# Mutational analysis of a nanobody against a 4'-phosphopantetheinyl transferase

The target is a 4'-phosphopantetheinyl transferase superfamily protein from Streptomycetaceae.

Target sequence: MGFAAASVHEGPPVAVTEEERRLARTMPQPRRADFLIGRSALHRAVRAAGTSAGAVLCDGPRPRLPEELSASISHSRGVAVAVAGPADRFPALGVDLELGELPVRAAHLVLREPEQPLLGPPRTAASRLLTLYSAKEAAFKALSPLIGADLRGLRDLRLTPDGTGFLAAATGHPEPYVRVSVRHLPQGGVLCWALLSD

Starting nanobody, numbered sequentially along the chain: EVQLVESGGGTVQPGGSLRLSCEVSGTDFSKLIKGWDRQAPGKQRELVATIYKDGSIQYADSVKGRFAISRDKDKNTVYLEMNNLKPEDTAVYYCDVVSKSVWGPGLTASWGQGTQVTVSS

Computed backbone of the complex, before any changes:
């Protein structure tokens, strides 16, 4: 599995294909910049995984990936991250980067009632909500291709604490589940990634 | 682009009242969860009041009975009426809105710049 990042502050993106540059030119800012750093991060992650890919265009809001490739991209505040690997080794991948903030009142859009205790005391609830949100975003991206239409939103996932991270599965489905890793960033924010659990 | 413009802050004596306003543009107001947070110097941001899409309301215990949140969808505006103000209500008050993303599981959140409320003893 390869992991990489790219930023708007690195200058012109060099890891993207001409077809991807052409597609980007049809987009308004800031969407164009986000697309280019996202594809740059993706190609870097694919190369870090020991392979390469042609142009990765769009399938609605998602990247159109070749069948042999599993990957996930996330953007936040001018930074993109990507994870990638062979689909036969990594049938479910998800990544989420959150460099911003999420108001505590968003909790009911993210958490089901049994999960409300995961927020902990009010003093730290906003920071914990951002982590839970990012974990569910990563898990959603990993599980959505496997579960399909039954997984419609973050409240369709359940999280169970597991070490410093979580196990995640769709509600009403004991399997499949993913293991979500959490990294708190030194300058604030969180990075989460999800892999299918063995 | 979603924008929030807050107004109505200021300085009052204990027992006084203020009305905060937050005008929201660039989005479908009816689809938003709307609310007010506050942050006192040296303290973490705390939830004050929330109004949900279905009209249900939630308040922090410390403000129940004294504060009232409301909305006017014709003006795309969220209000916080603050009565019987106490020195401990001194803080920067932030309006914020949240909705679900149209295309995926994510959320869209936006905040105002904050407005200072000072209750001088």
């Amino acid at each position: 599995m390869g992991f990489a990042a790219a930023s708007v502050h690195e200058g012109p993106p060099v890891a993207v294909t001409e077809e991807e540059r052409r597609l980007a030119r049809t987009m308004p800012q800031p969407r164009r910049a986000d697309f280019l750093i996202g594809r740059s991060a993706l190609h870097r992650a694919v190369r870090a995984a020991g392979t390469s890919a042609g142009a990765v265009l769009c399938d609605g809001p998602r990247p159109r990936l070749p069948e042999e490739l599993s990957a996930s991209i996330s953007h936040s505040r001018g930074v993109a991250v990507a994870v990638a690997g062979p689909a036969d080794r990594f049938p479910a991948l998800g990544v989420d980067l959150e460099l911003g903030e999420l108001p505590v009142r968003a909790a009911h859009l993210v958490l089901r009632e049994p999960e409300q205790p995961l927020l902990g005391p009010p003093r730290t609830a906003a920071s914990r909500l951002l982590t839970l949100y990012s974990a569910k975003e990563a898990a959603f991206k990993a599980l959505s291709p496997l579960i399909g239409a039954d997984l419609r939103g973050l409240r369709d996932l359940r999280l169970t604490p597991d070490g410093t991270g979580f196990l995640a599965a769709a509600t009403g489905h004991p399997e499949p589940y993913v293991r979500v890793s959490v990294r708190h960033l030194p300058q604030g924010g969180v990075l989460c990634w999800a892999l299918l659990s063995d | 682009e979603v924008q929030l413009v807050e107004s109505g802050g200021g300085t009052v004596q204990p027992g006084g009242s203020l009305r905060l306003s937050c005008e929201v543009s660039g989005t479908d107001f009816s689809k938003l969860i709307k609310g007010w947070d506050r942050q006192a110097p040296g303290k973490q941001r705390e939830l004050v009041a929330t109004i949900y899409k279905d009209g249900s309301i939630q308040y922090a215990d410390s403000v129940k009975g004294r504060f009232a949140i409301s909305r006017d969808k014709d003006k795309n505006t969220v209000y916080l009426e603050m009565n019987n103000l106490k020195p401990e209500d001194t803080a920067v008050y932030y309006c914020d809105v949240v909705s679900k993303s149209v295309w995926g599981p994510g959320l869209t959140a936006s905040w105002g710049q904050g407005t200072q409320v000072t209750v001088s003893s």

All structures and binding outcomes described here are computed, not measured.

## 1. Positions 33, 34, 105 and 109

With I33->Q, K34->Q, P105->I and A109->V in place, the binder is predicted to fall far short of the starting design, which remains the incumbent. Originally, binder I33 rests against target R105 and L109, P105 against target F140 and L154, and A109 against target P103, while K34 only grazes the target. The variant yields no reliable pose, so no single mutation can be blamed.

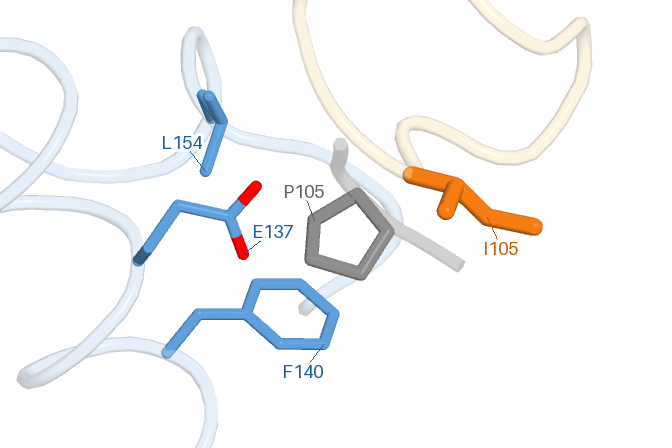
P105->I overlaid on the starting pose, with the old side chain gray, the new one orange and target E137, F140 and L154 blue. Throughout, dashed lines are the polar contacts of just the one model drawn; some don't hold up in repeat predictions, and the text doesn't count them.

## 2. Positions 52, 103 and 105

The variant carrying Y52->F, W103->N and P105->T is predicted to bind about as strongly as the incumbent and is not retained. Binder F52 still meets target H108, suggesting that the tyrosine hydroxyl is dispensable. Position 103 loses its contact with target P61, whereas T105 keeps proline's packing and adds a hydrogen bond to target E137. These effects may offset each other.

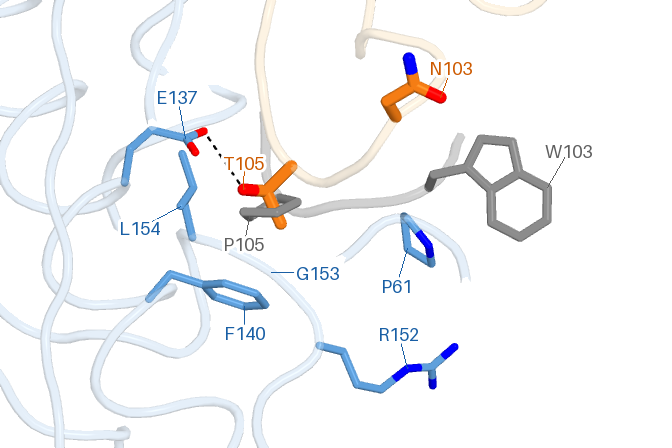
P105->T and W103->N with target P61, E137, F140 and L154.

## 3. Position 109

Benchmarked against the incumbent, A109->Q ranks lower for predicted binding and is dropped. Glutamine still touches target P103, but binder W111 loses that proline and binder V98 loses target A106. The longer side chain probably crowds its neighbors out of position.

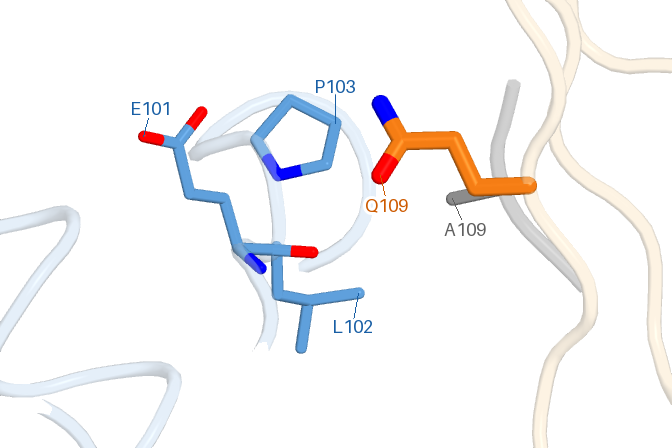
A109->Q with target E101, L102 and P103.

## 4. Positions 35, 50, 99 and 106

The binder receives G35->Y, T50->R, S99->M and G106->N, and predicted binding declines steeply, leaving the incumbent in place. Beforehand, binder T50 hydrogen-bonds to target R105 with G35 close by, the G106 backbone bonds to target E137, and S99 has no stable contact. The variant cannot be placed with confidence, although added bulk and positive charge beside target R105 are plausible causes.

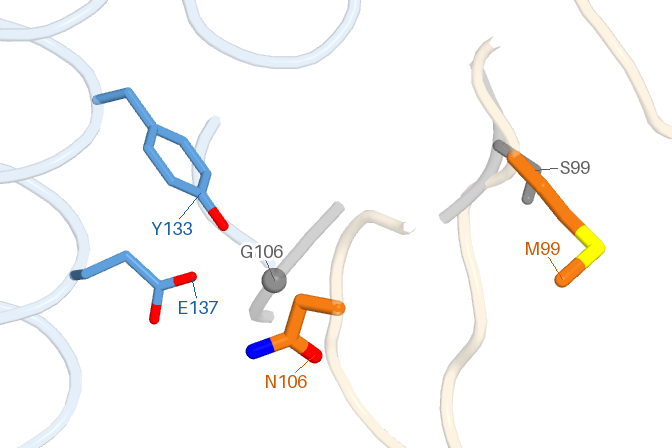
G106->N and S99->M overlaid on the incumbent's pose, with target Y133 and E137.

## 5. Positions 33, 50, 52 and 107

For I33->L, T50->G, Y52->F and L107->M, the computed consequence is a large loss in binding, and the variant is discarded. No dependable pose emerges. Glycine removes the hydroxyl that bonds to target R105, and methionine replaces a leucine nestled among target L102, L109 and Y133. Either could matter, as could the altered branching at binder position 33.

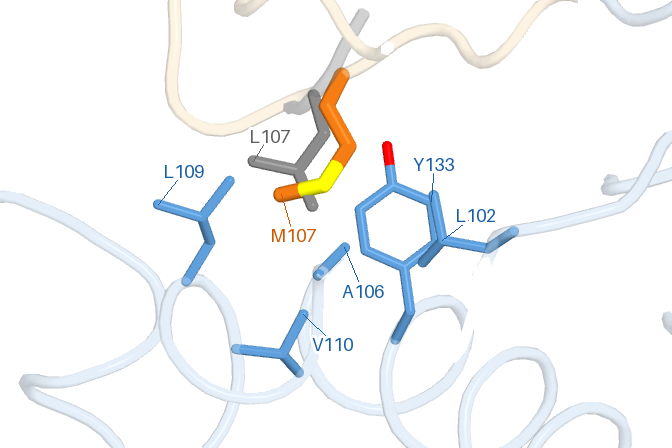
L107->M with target L102, L109 and Y133.

## 6. Position 100

With K100->Q, predicted affinity improves, and the variant becomes the incumbent. The CDR3 lysine only brushes target L109, and glutamine adds equally faint contacts with target R152 and G153. Packing explains little here, but removing a positive charge near an arginine may relieve repulsion.

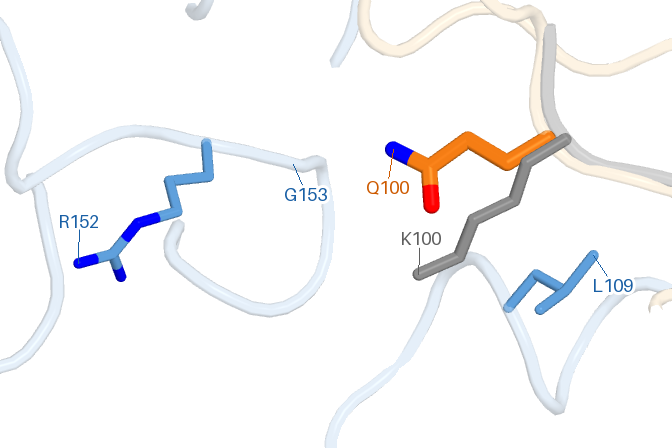
K100->Q with target L109, R152 and G153.

## 7. Positions 101, 103 and 105

With S101->I, W103->G and P105->T in place, the binder is predicted to outperform the incumbent, and all three mutations are carried forward. Threonine again hydrogen-bonds to target E137 while preserving contact with target F140, G153 and L154. Its hydroxyl and methyl groups seem well matched to this mixed surface. Binder I101 makes no lasting contact, and G103 gives up target P61. Since T105 also appears in the neutral variant 2, it cannot take sole credit.

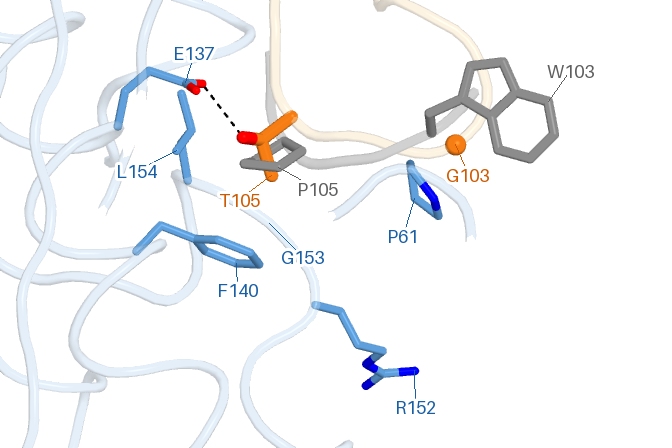
P105->T and W103->G with target P61, E137, F140 and L154.

## 8. Positions 34, 53, 104 and 108

The variant carrying K34->S, K53->T, G104->S and T108->S is predicted to bind more strongly than the incumbent and replaces it. The contacts do not explain why: position 34 still grazes target R105, position 53 loses a marginal contact with target L109, and the other two remain unengaged. Shedding two lysines may ease the approach to an arginine-bearing surface.

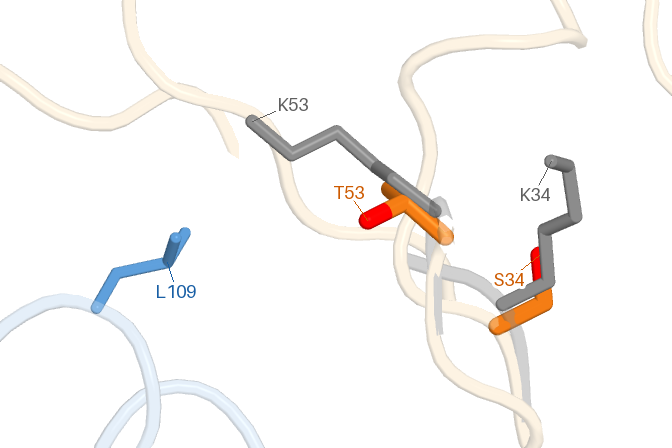
K34->S and K53->T with target L109.

## 9. Positions 52, 96, 98 and 109

Against the incumbent, the combination of Y52->R, D96->S, V98->H and A109->T ranks far lower for predicted binding and is rejected. Binder position 96 trades a salt bridge with target R105 for a hydrogen bond and stops packing against target P103, which T109 now scarcely reaches. Binder H98 exchanges target A106 for R105, while R52 keeps target H108. In the framework, L47 loses target V104, and W111 loses target E101 and L102. Weaker charge pairing and looser packing probably both contribute.

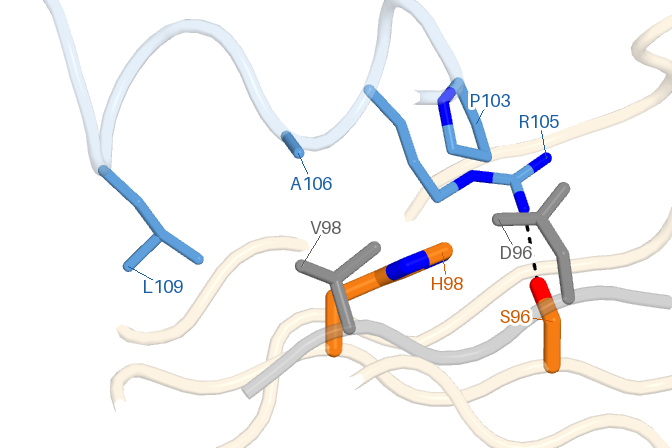
V98->H and D96->S with target P103, R105 and A106.

## 10. Positions 52, 96, 105 and 107

Introducing Y52->R, D96->S, T105->L and L107->S brings a sharp decline in predicted binding, so the incumbent stands. With no credible pose, the cause can only be inferred. The mutations remove a carboxylate paired with target R105, the hydroxyl bonded to target E137, and the leucine covering target L102, L109 and Y133.

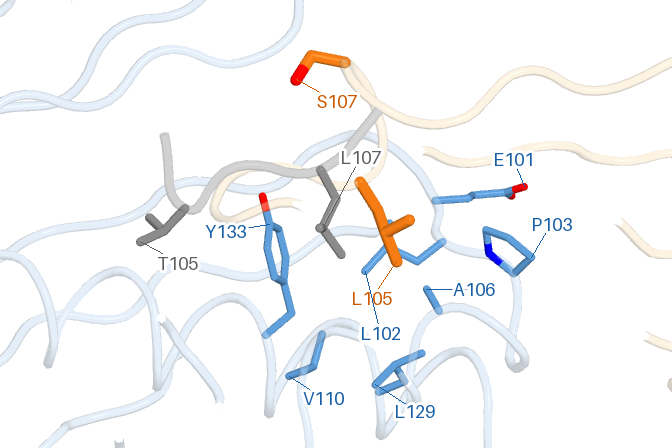
T105->L and L107->S overlaid on the incumbent's pose, with target L102, A106 and Y133.

## 11. Position 52

For Y52->L, the computed consequence is essentially no difference in binding, and tyrosine is kept. Leucine lies against target H108 just as tyrosine does. Binder I33 loses its contact with that histidine, while binder Q58 gains a hydrogen bond to it. An aromatic ring therefore appears unnecessary at this CDR2 position.

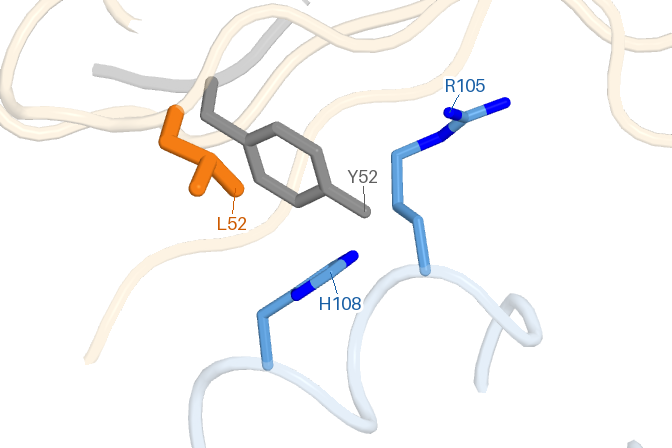
Y52->L with target R105 and H108.

## 12. Positions 50, 99 and 106

With T50->E, S99->M and G106->K, predicted affinity diminishes, and the variant is set aside. Binder E50 forms a salt bridge with target R105, and K106 pairs with target D96 and E98 while keeping its backbone bond to E137. Position 99 remains peripheral. However, binder W36 loses its backbone bond to target R105, and binder L47 loses target V104 and R105. The new charge pairs apparently fail to compensate for these framework contacts.

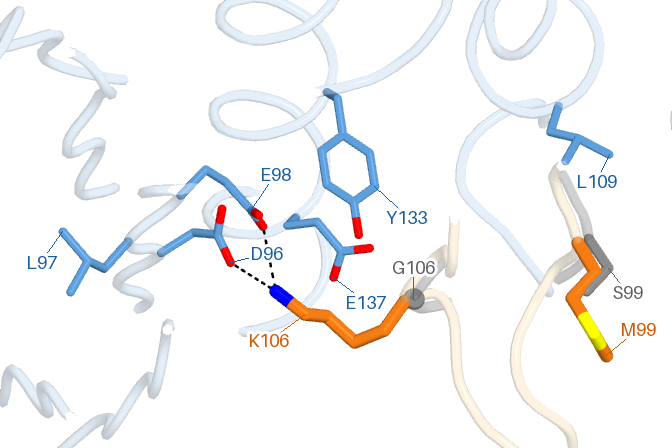
G106->K and S99->M with target D96, E98, L109 and E137.

## 13. Position 35

With G35->D in place, the binder is predicted to underperform the incumbent by a wide margin and is not adopted. Glycine hardly touches target R105, whereas aspartate forms a salt bridge with it. Yet the backbones of binder W36 and A49 both lose their hydrogen bonds to that arginine, and L47 loses target V104. Glycine likely provides the space that lets the arginine settle against the framework.

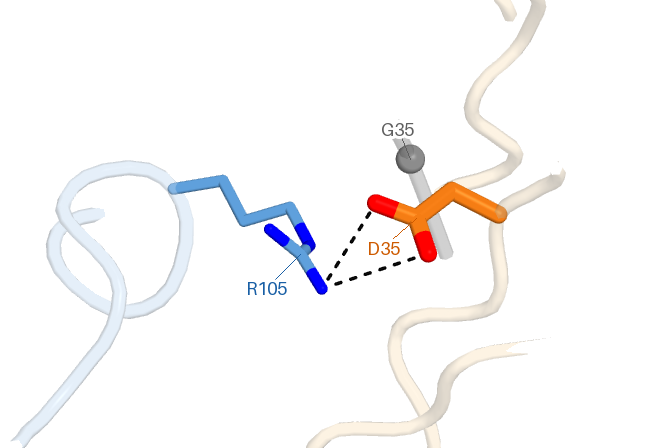
G35->D with target R105.

## 14. Positions 35, 52 and 105

The variant carrying G35->N, Y52->S and T105->I is predicted to bind far more weakly than the incumbent and is dropped. Its pose is uncertain. Asparagine may crowd target R105, serine offers target H108 less surface, and the isoleucine side chain cannot hydrogen-bond to target E137.

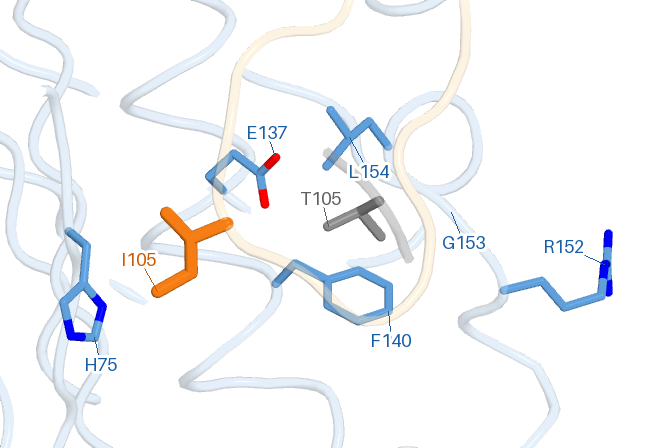
T105->I overlaid on the incumbent's pose, with target E137, F140 and L154.

## 15. Positions 34, 35, 107 and 109

Compared with the incumbent, the combination of S34->Y, G35->P, L107->K and A109->D ranks far lower for predicted binding and is discarded. No trustworthy complex is obtained. Charged residues replace two nonpolar ones that meet target L102, P103, L109 and Y133, probably at a desolvation cost, and proline may distort the binder's backbone beside target R105.

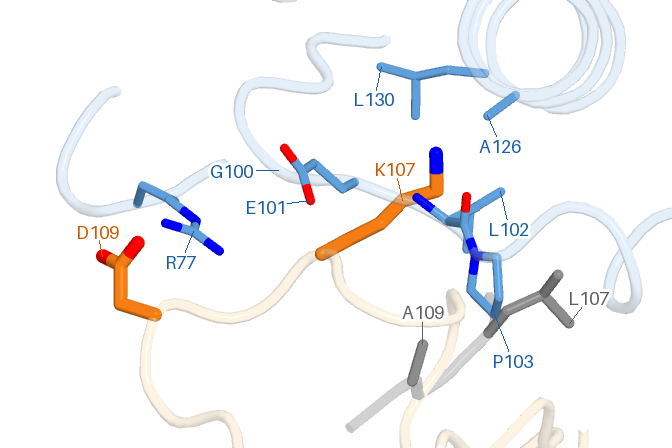
L107->K and A109->D overlaid on the incumbent's pose, with target E101, L102 and P103.

## 16. Position 35

The binder receives G35->S, and predicted binding declines steeply, so glycine stays. Serine packs against target R105 and hydrogen-bonds to it, but binder W36 loses its backbone bond to the arginine, and L47 loses target V104 and R105. That even a small, neutral side chain does this points to limited space rather than charge.

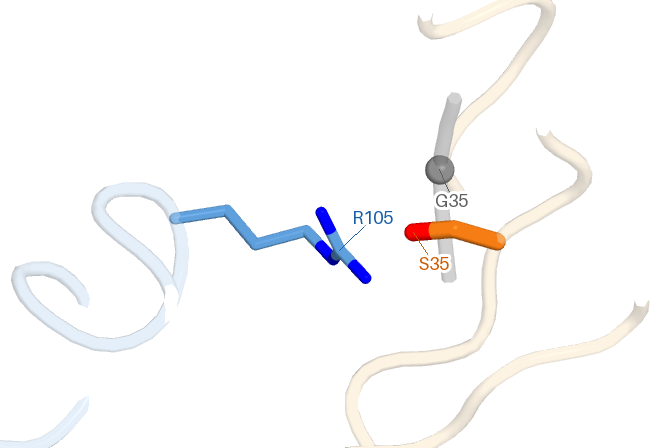
G35->S with target R105.

## 17. Positions 34, 35, 99 and 106

With S34->K, G35->I, S99->Y and G106->D, predicted affinity is greatly diminished, and the incumbent is retained. The variant has no reliable binding geometry. Isoleucine presumably obstructs target R105, and aspartate may repel target E137, which bonds to the backbone of binder G106 in the incumbent. The individual effects remain unresolved.

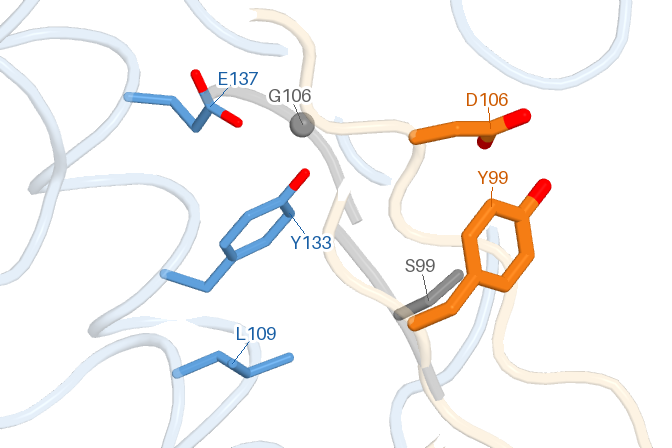
G106->D and S99->Y overlaid on the incumbent's pose, with target L109, Y133 and E137.

## The resulting design and the target's preferences

The best design is variant 8, which is predicted to bind far better than the starting nanobody. It carries K34->S, K53->T, K100->Q, S101->I, W103->G, G104->S, P105->T and T108->S.

Final sequence: EVQLVESGGGTVQPGGSLRLSCEVSGTDFSKLISGWDRQAPGKQRELVATIYTDGSIQYADSVKGRFAISRDKDKNTVYLEMNNLKPEDTAVYYCDVVSQIVGSTGLSASWGQGTQVTVSS

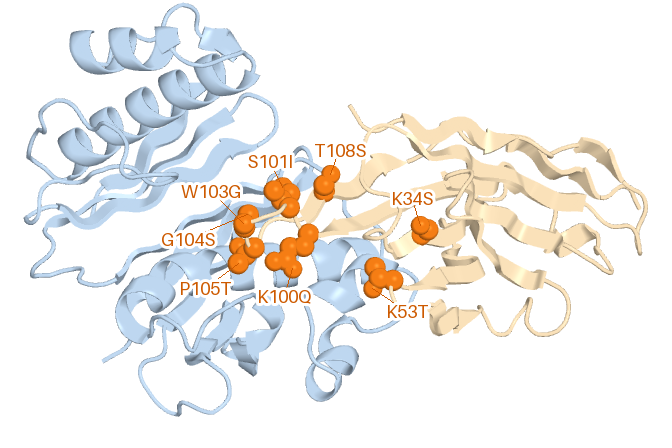
The final complex, with the target pale blue, the binder pale orange and side chains that differ from the start as orange spheres.

Above all, the predictions favor an undisturbed site for target R105. The binder supplies carboxylates at D37 and D96, a hydroxyl at T50, backbone hydrogen bonds from W36 and A49, and nonpolar packing from I33 and L47. Glycine is strongly preferred at position 35, where both single substitutions gain a direct interaction yet sharply lower predicted binding.

They also favor nonpolar side chains against the adjoining surface: binder V98, a small A109 and W111 around target P103, and binder L107 against target L102, L109 and Y133. Binder T105 and the G106 backbone engage target E137, with the threonine also covering target F140 and L154, although its benefit is never isolated. Binder position 52 accepts tyrosine or leucine against target H108, and binder W103 appears dispensable.

At the periphery, the predictions favor neutral polar residues over lysine, clearly at binder position 100 and tentatively at 34 and 53. They disfavor added bulk at 35 or 109, and new salt bridges that cost the framework its hold on target R105. On the weaker evidence of combined mutations, they also argue against removing binder D96 or placing polar or charged residues at 107.